Nanobody variants against a Pseudomonas DUF1652 protein

The target is a DUF1652 domain-containing protein from Pseudomonas.

Target sequence: MLSTLELRHLIESAFLPLSCECRIDPGGSLHAQIFEPVTGRVELLVTGIPASSLSGNLAITKLIGDIRHDLKATHERRGLQRIR

Starting nanobody, numbered sequentially along the chain: DVQLVESGGGLVQPGGSLRLSCAASGFTSSINVMGWFRQAPGKEREFIGAIDLRLPVTFYAVSVKGRFTISRDNSKNTLYLQMNSLRPEDTAVYYCAADRSRMPIVATAFDYWGQGTLVTVSS

Structure prediction before any mutation:
């Protein structure tokens, strides 16, 4: 359905104002790094998603929603990760 | 269970290079991701980079991309961080971390942590 470029663009644009660098390797796996663009702080890594599993709008919407959920949880826990 | 031990930290001049090592021992067969973090005095712990050991694929924070390289030896029990073009702002305690998370989404709150090794970049 969507081309590799269209899929990457859709995913990368879904997390603004956070930046997302999305890659699809030759083996068909999608990887993403989500980060704050001013500081460069990495908030979340996404690795090993088969691009073939993202063939429909529902699957893509679910992935984006799962990532957004995890991003919200990560932000809420930042104050708790100061130990070391 | 799993133990991580960093080594290779020290004092280095700006522009210099240093290689950190992280030796993993114990029940390491379930480790899927390993990474490096750092913490400067008075600052929050900062993600530097990670490797998904199964693929593999690497990730780097923007602040270090192009200067730092993550690699591993063939045994997969030792992770390296090659640091080039070091700057005073790279001064921090560097931590190795490992995670057993089941892909695809990996938070930066890893399961296992080393004790840290100090890197000081100063003239």
């Amino acid at each position: 359905m969507l081309s590799t470029l269209e899929l990457r663009h859709l995913i990368e644009s879904a997390f603004l104002p956070l930046s997302c660098e999305c890659r699809i390797d030759p083996g068909g796996s999608l990887h993403a790094q989500i980060f704050e663009p001013v500081t460069g702080r990495v908030e979340l890594l996404v690795t090993g998603i088969p691009a073939s599993s993202l063939s429909g709008n529902l699957a893509i919407t679910k992935l984006i929603g799962d990532i957004r959920h995890d991003l919200k949880a990560t932000h809420e826990r930042r104050g708790l990760q100061r130990i070391r | 269970d799993v133990q991580l031990v960093e080594s290779g930290g020290g004092l280095v001049q700006p522009g210099g290079s240093l290689r950190l090592s992280c030796a993993a021992s114990g029940f390491t067969s379930s480790i899927n991701v390993m990474g490096w973090f750092r913490q400067a005095p008075g600052k929050e712990r900062e993600f530097i980079g990670a490797i998904d050991l199964r693929l593999p694929v690497t990730f780097y924070a923007v602040s270090v991309k192009g200067r730092f390289t993550i690699s591993r030896d063939n045994s997969k029990n030792t992770l390296y961080l090659q640091m080039n073009s070091l700057r005073p702002e790279d001064t921090a305690v560097y931590y190795c971390a490992a995670d057993r998370s089941r892909m695809p989404i990996v938070a930066t709150a890893f399961d296992y942590w080393g004790q840290g090794t100090l890197v000081t970049v100063s003239s």

All structures and binding effects here come from computation, not measurement.

1. Binding is examined for the nanobody candidate D52G+I105T, and the prediction is a large loss relative to the starting design, which remains the incumbent. In CDR2, D52 hydrogen-bonds to target T47; in CDR3, I105 rests against target L44, D66, I67 and D70. The candidate has no reliable bound structure. Glycine removes the bonding group and threonine offers less nonpolar surface, so either replacement could be responsible.

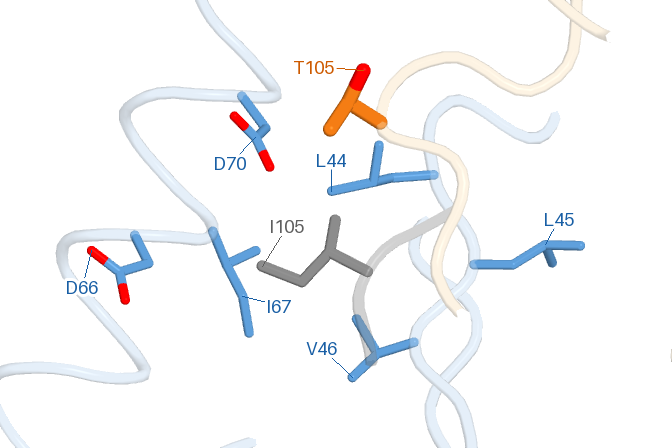
I105T overlaid on the incumbent's pose near target L44, D66, I67 and D70, with the old side chain gray, the new one orange and target residues blue. In every panel, a dashed line is a polar contact in that particular model; the description keeps to bonds found in a majority of the models.

2. Predicted affinity following F59I+T108S turns out far lower. F59 in CDR2 lies across target strand residues H31, Q33, L45 and T47, while T108 in CDR3 only grazes target V42 and E43. No dependable pose emerges; isoleucine may be unable to cover the surface that the flat ring spans.

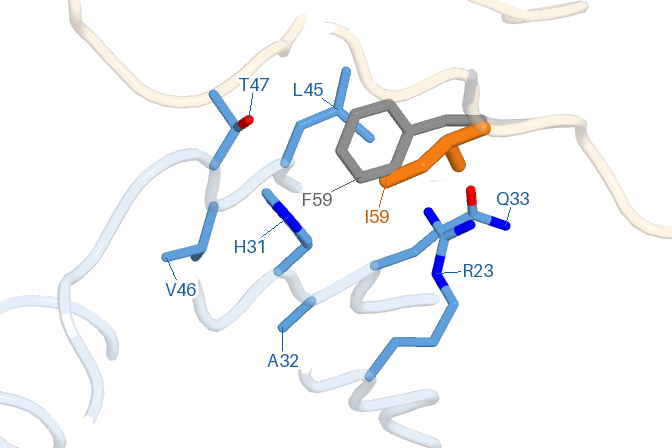
F59I overlaid on the incumbent's pose, with target H31, Q33, L45 and T47.

3. L55T+F59D, set against the incumbent, is modelled as a much weaker binder. L55 in CDR2 merely brushes target H31, T47 and G48. The candidate's placement is uncertain, but exchanging the F59 ring for a short, charged group beside target L45 is plausibly costly.

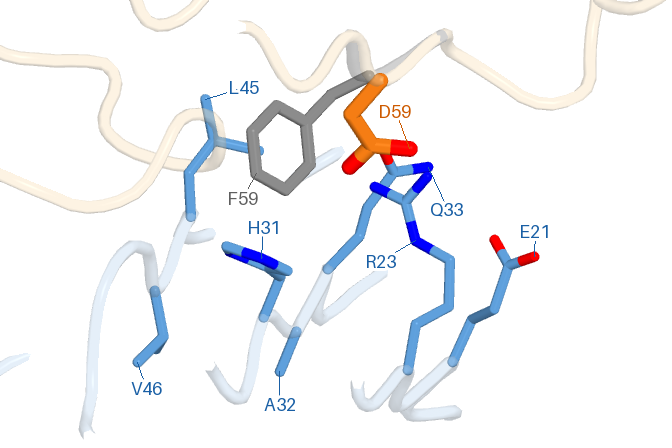
F59D overlaid on the incumbent's pose, with target R23, H31, Q33 and L45.

4. Against the target, V57S+A109E makes for a worse predicted binder. CDR2 position 57 trades packing against target H31 for a hydrogen bond to target T47. CDR3 position 109, formerly just reaching target Q81, forms a salt bridge with target R77, and binder L55 settles against target G48. The lost valine packing may outweigh these additions, though the contacts do not settle it.

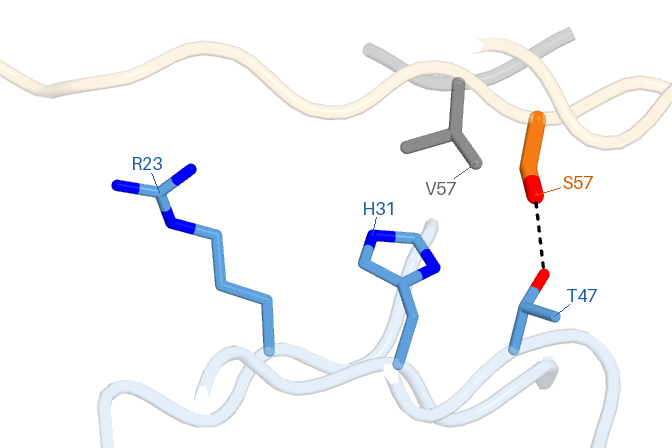
V57S with target R23, H31 and T47.

5. With F59Y+T108I included, the binder is expected to underperform the incumbent by a wide margin. No trustworthy complex is obtained. Tyrosine keeps the ring, but its hydroxyl may fit poorly against the target strands; isoleucine also adds bulk near target V42 and E43.

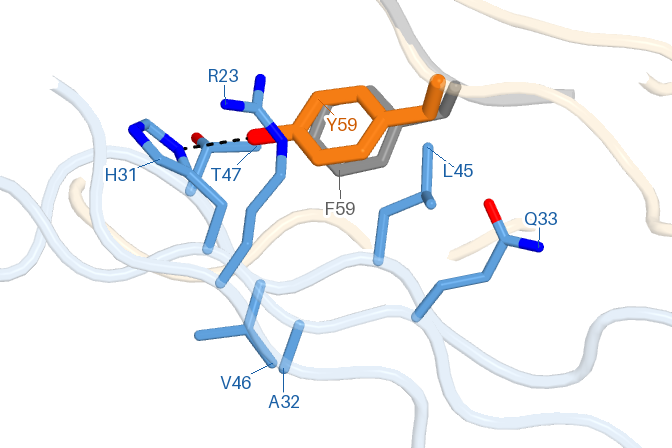
F59Y with target H31, Q33, L45 and T47.

6. For F59Y+A107V, computed affinity relative to the incumbent falls sharply. A107 in CDR3 has only glancing contact with target L44, and the candidate again cannot be placed reliably. Suspicion falls on F59Y, shared with the previous candidate, although neither tests it alone.

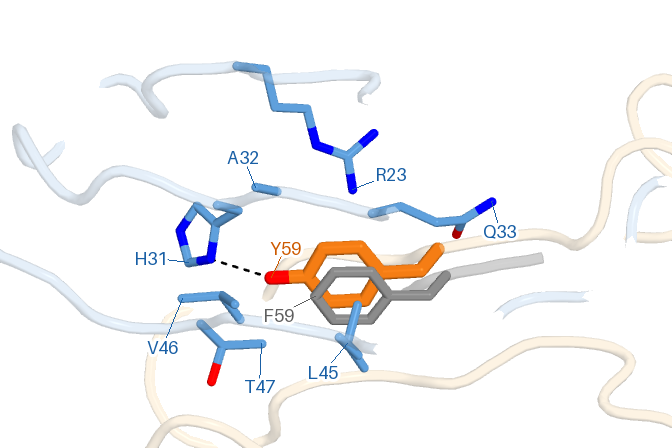
F59Y among target R23, H31, Q33, L45 and T47.

7. Binding is examined for I105G+T108Y, and the computed result is a large loss. Glycine deletes the side chain that spans target strand residue L44 and helix residues D66, I67 and D70, while tyrosine puts a large ring at a marginal contact. Without a credible pose, lost packing is only a likely explanation.

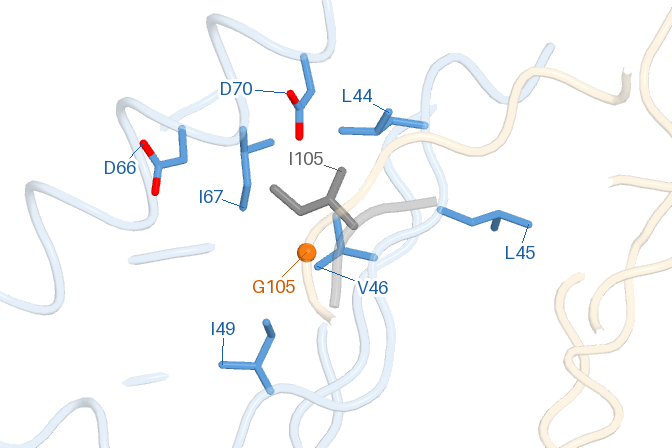
I105G with target L44, D66, I67 and D70.

8. Modelled affinity following L55H+I105Y turns out lower. H55 stays peripheral, skimming target S29. Y105 keeps contact with target D66, I67 and D70 and exchanges target L44 for V46 and L63, while binder E44 gains a salt bridge to target R82. A large side chain seems to fit here, and the contacts do not clearly explain the decline.

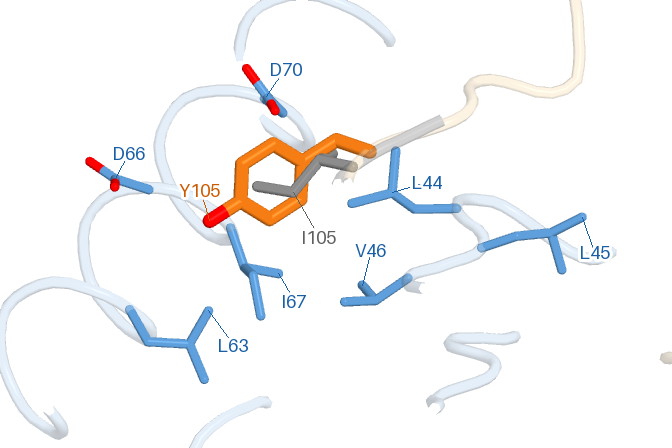
I105Y with target V46, L63, D66, I67 and D70.

9. P104G+I105G, set against the incumbent, is a far weaker binder in prediction. P104 makes a backbone hydrogen bond with target T47 and leans on target I49; the glycines keep only faint contacts. The pose shifts: binder V106 meets target V46 and D70, and binder A107 pairs with the backbone of target L45. However, binder K65 loses its salt bridge to target E21, and binder M103 its packing against target T47. A more flexible loop with less packing surface probably contributes.

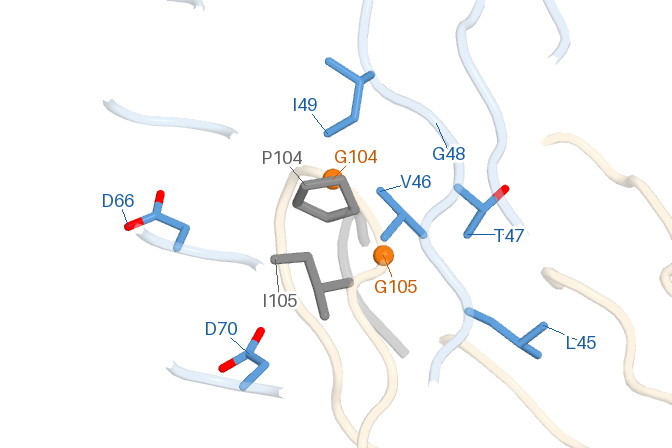
P104G+I105G with target V46, T47, I49, D66 and D70.

10. L55G+T108D makes for a worse computed binder of the target. Both positions go from light contact to no persistent contact, and the pose shifts, bringing binder M103 against target V46. The aspartate finds no charged partner, but such small contact losses explain little.

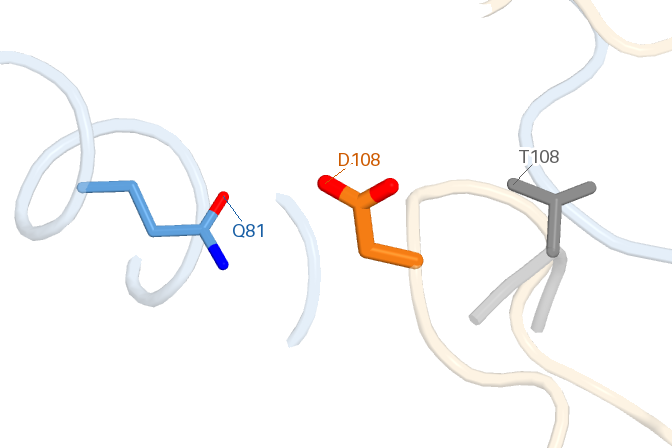
T108D near target Q81, with the earlier binder overlaid on the new pose.

11. With M103H+A109E included, the binder is predicted to outbind the incumbent by a wide margin. CDR3 position 103 gives up packing against target T47 and just reaches target D70. E109 lies along target helix residue R77 and forms a salt bridge with it. Charge pairing is a plausible benefit, yet the same bridge accompanies a loss in candidate 4, so the accompanying replacement matters. M103H+A109E is carried forward as the new incumbent.

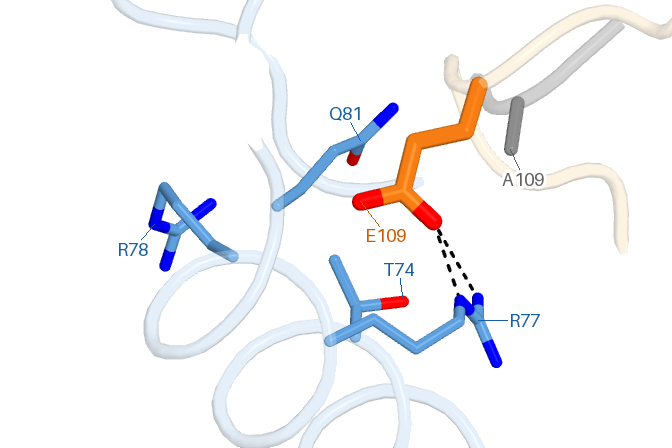
A109E with target T74, R77, R78 and Q81.

12. For V57S+I105D, expected affinity relative to the new incumbent falls steeply. V57 covers target H31, and I105 still sits against target L44, D66, I67 and D70. The candidate has no well-defined pose. Aspartate presumably sacrifices nonpolar packing and is repelled by target D66 and D70, and serine may add to the cost.

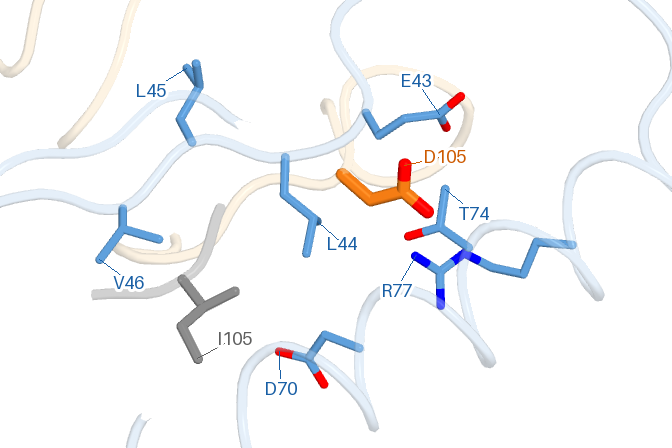
I105D overlaid on the incumbent's pose, with target L44, V46, D70 and T74.

13. Binding is examined for P104Q+T108D, and the prediction is a gain over the incumbent. The pose shifts, and binder H103 takes over the proline's backbone bond to target T47 and its packing against target I49. Q104 lies against target D66 and I67, hydrogen-bonding to target D70 and the D66 backbone. Position 108 exchanges packing against target V42 for salt bridges with target R41 and R78. Binder V62 leaves target F35, and binder I105 leaves target L44 and D66. Since D108 has no partner in candidate 10, its value seems to depend on how the loop sits. Both replacements join the incumbent.

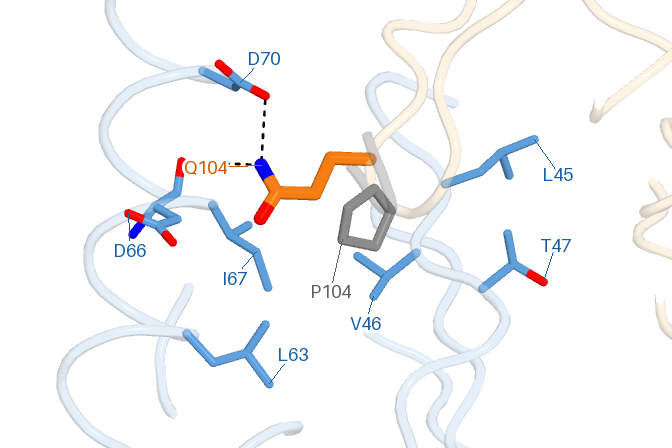
P104Q with target T47, D66, I67 and D70.

14. Predicted affinity following H103T+A107F turns out much lower. T103 retains backbone pairing with target T47 and contact with target I49, but lacks histidine's further hydrogen bonds to the backbone of target T47 and G48. F107 reaches target L45 but loses alanine's backbone bond to target E43, and binder Q104 loses its bond to target D66. Added packing by binder L55 and I105 apparently cannot offset the missing hydrogen bonds.

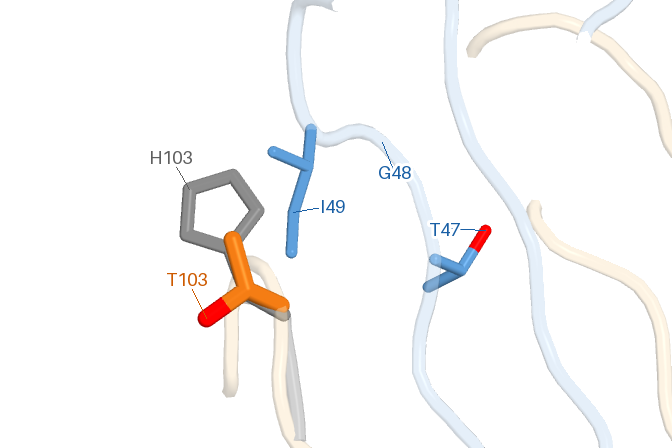
H103T with target T47, G48 and I49.

15. P56G+A107I, set against the incumbent, is modelled as a stronger binder. CDR2 position 56 has no lasting target contact before or after. I107 keeps contact with target V42 and E43 and extends to target L45 while, unlike phenylalanine, preserving the backbone bond to target E43. Binder I105 gains packing against target L45, and binder D108 against target T74. Fuller packing may explain the gain, though glycine could act through loop shape. Both replacements are carried forward.

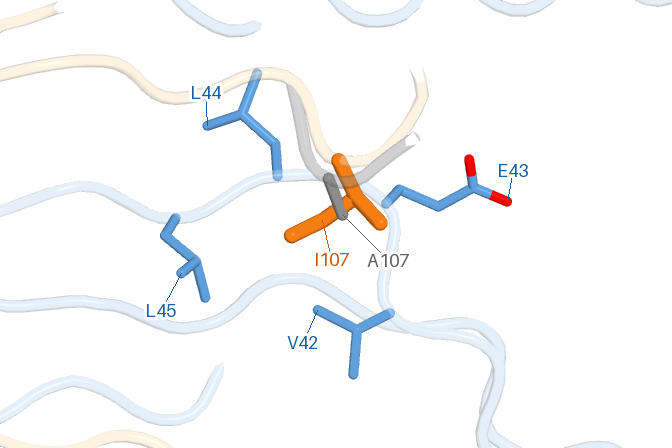
A107I with target V42, E43, L44 and L45.

16. Against the target, L55S+Q104G makes for a far worse predicted binder. Position 55 remains marginal. Glycine forfeits the glutamine's packing against target L44, D66 and I67 and its hydrogen bonds to target D66 and D70. CDR2 contacts rearrange, with binder R54 replacing D52 as the hydrogen-bond partner of target T47, and binder I105 loses its packing against target L45. Releasing the helix is the likeliest cause, and the incumbent stands.

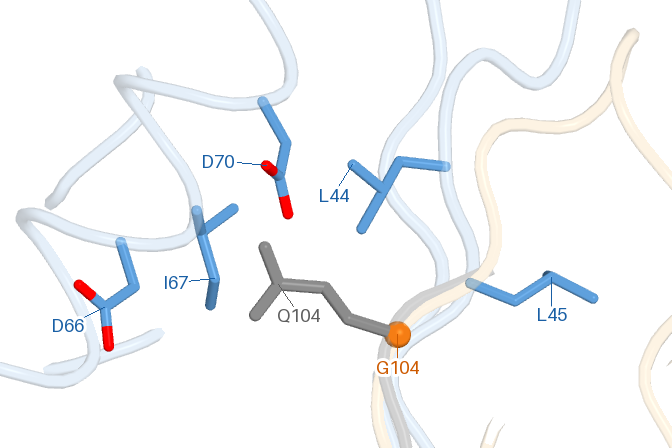
Q104G with target L44, L45, D66, I67 and D70.

The best design overall carries P56G+M103H+P104Q+A107I+T108D+A109E. It is predicted to bind far better than the start, and its interface is modelled with confidence.

Final sequence: DVQLVESGGGLVQPGGSLRLSCAASGFTSSINVMGWFRQAPGKEREFIGAIDLRLGVTFYAVSVKGRFTISRDNSKNTLYLQMNSLRPEDTAVYYCAADRSRHQIVIDEFDYWGQGTLVTVSS

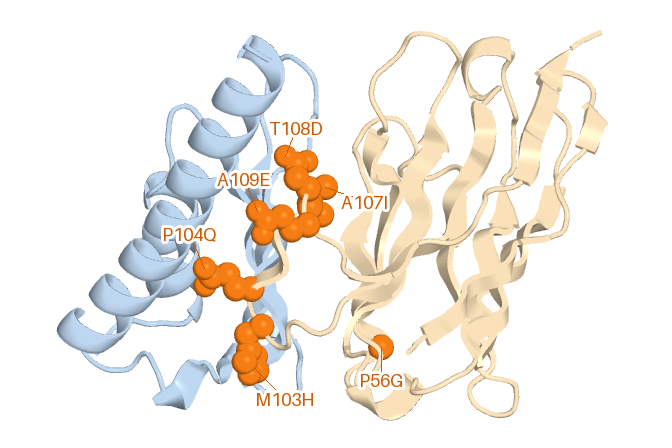
The whole final complex, with the target pale blue, the binder pale orange and side chains that differ from the start as orange spheres.

The predictions favor a CDR3 that pairs its backbone with target strand residues E43, L45 and T47 while reaching the neighboring helix. Because replacements come in pairs, individual preferences are inferences. The favored binder has histidine at 103 to bond with the strand, glutamine at 104 to bond with target D66 and D70, and branched nonpolar side chains at 105 to 107. Acidic residues at 108 and 109 complement target R41, R78 and R77 when the loop places them within reach.

Elsewhere in the binder, the predictions favor keeping phenylalanine at 59 and valine at 57 against the target strands, aspartate at 52 beside target T47, and framework F47 against target V42 and L45. Framework E44 and K65 supply opposite charges for target R41 and E21. The predictions disfavor candidates that replace binder F59, even with tyrosine, or put glycine at 104, serine at 57, or a small or acidic residue at 105, along with those that gain packing at the expense of hydrogen bonds to the target backbone.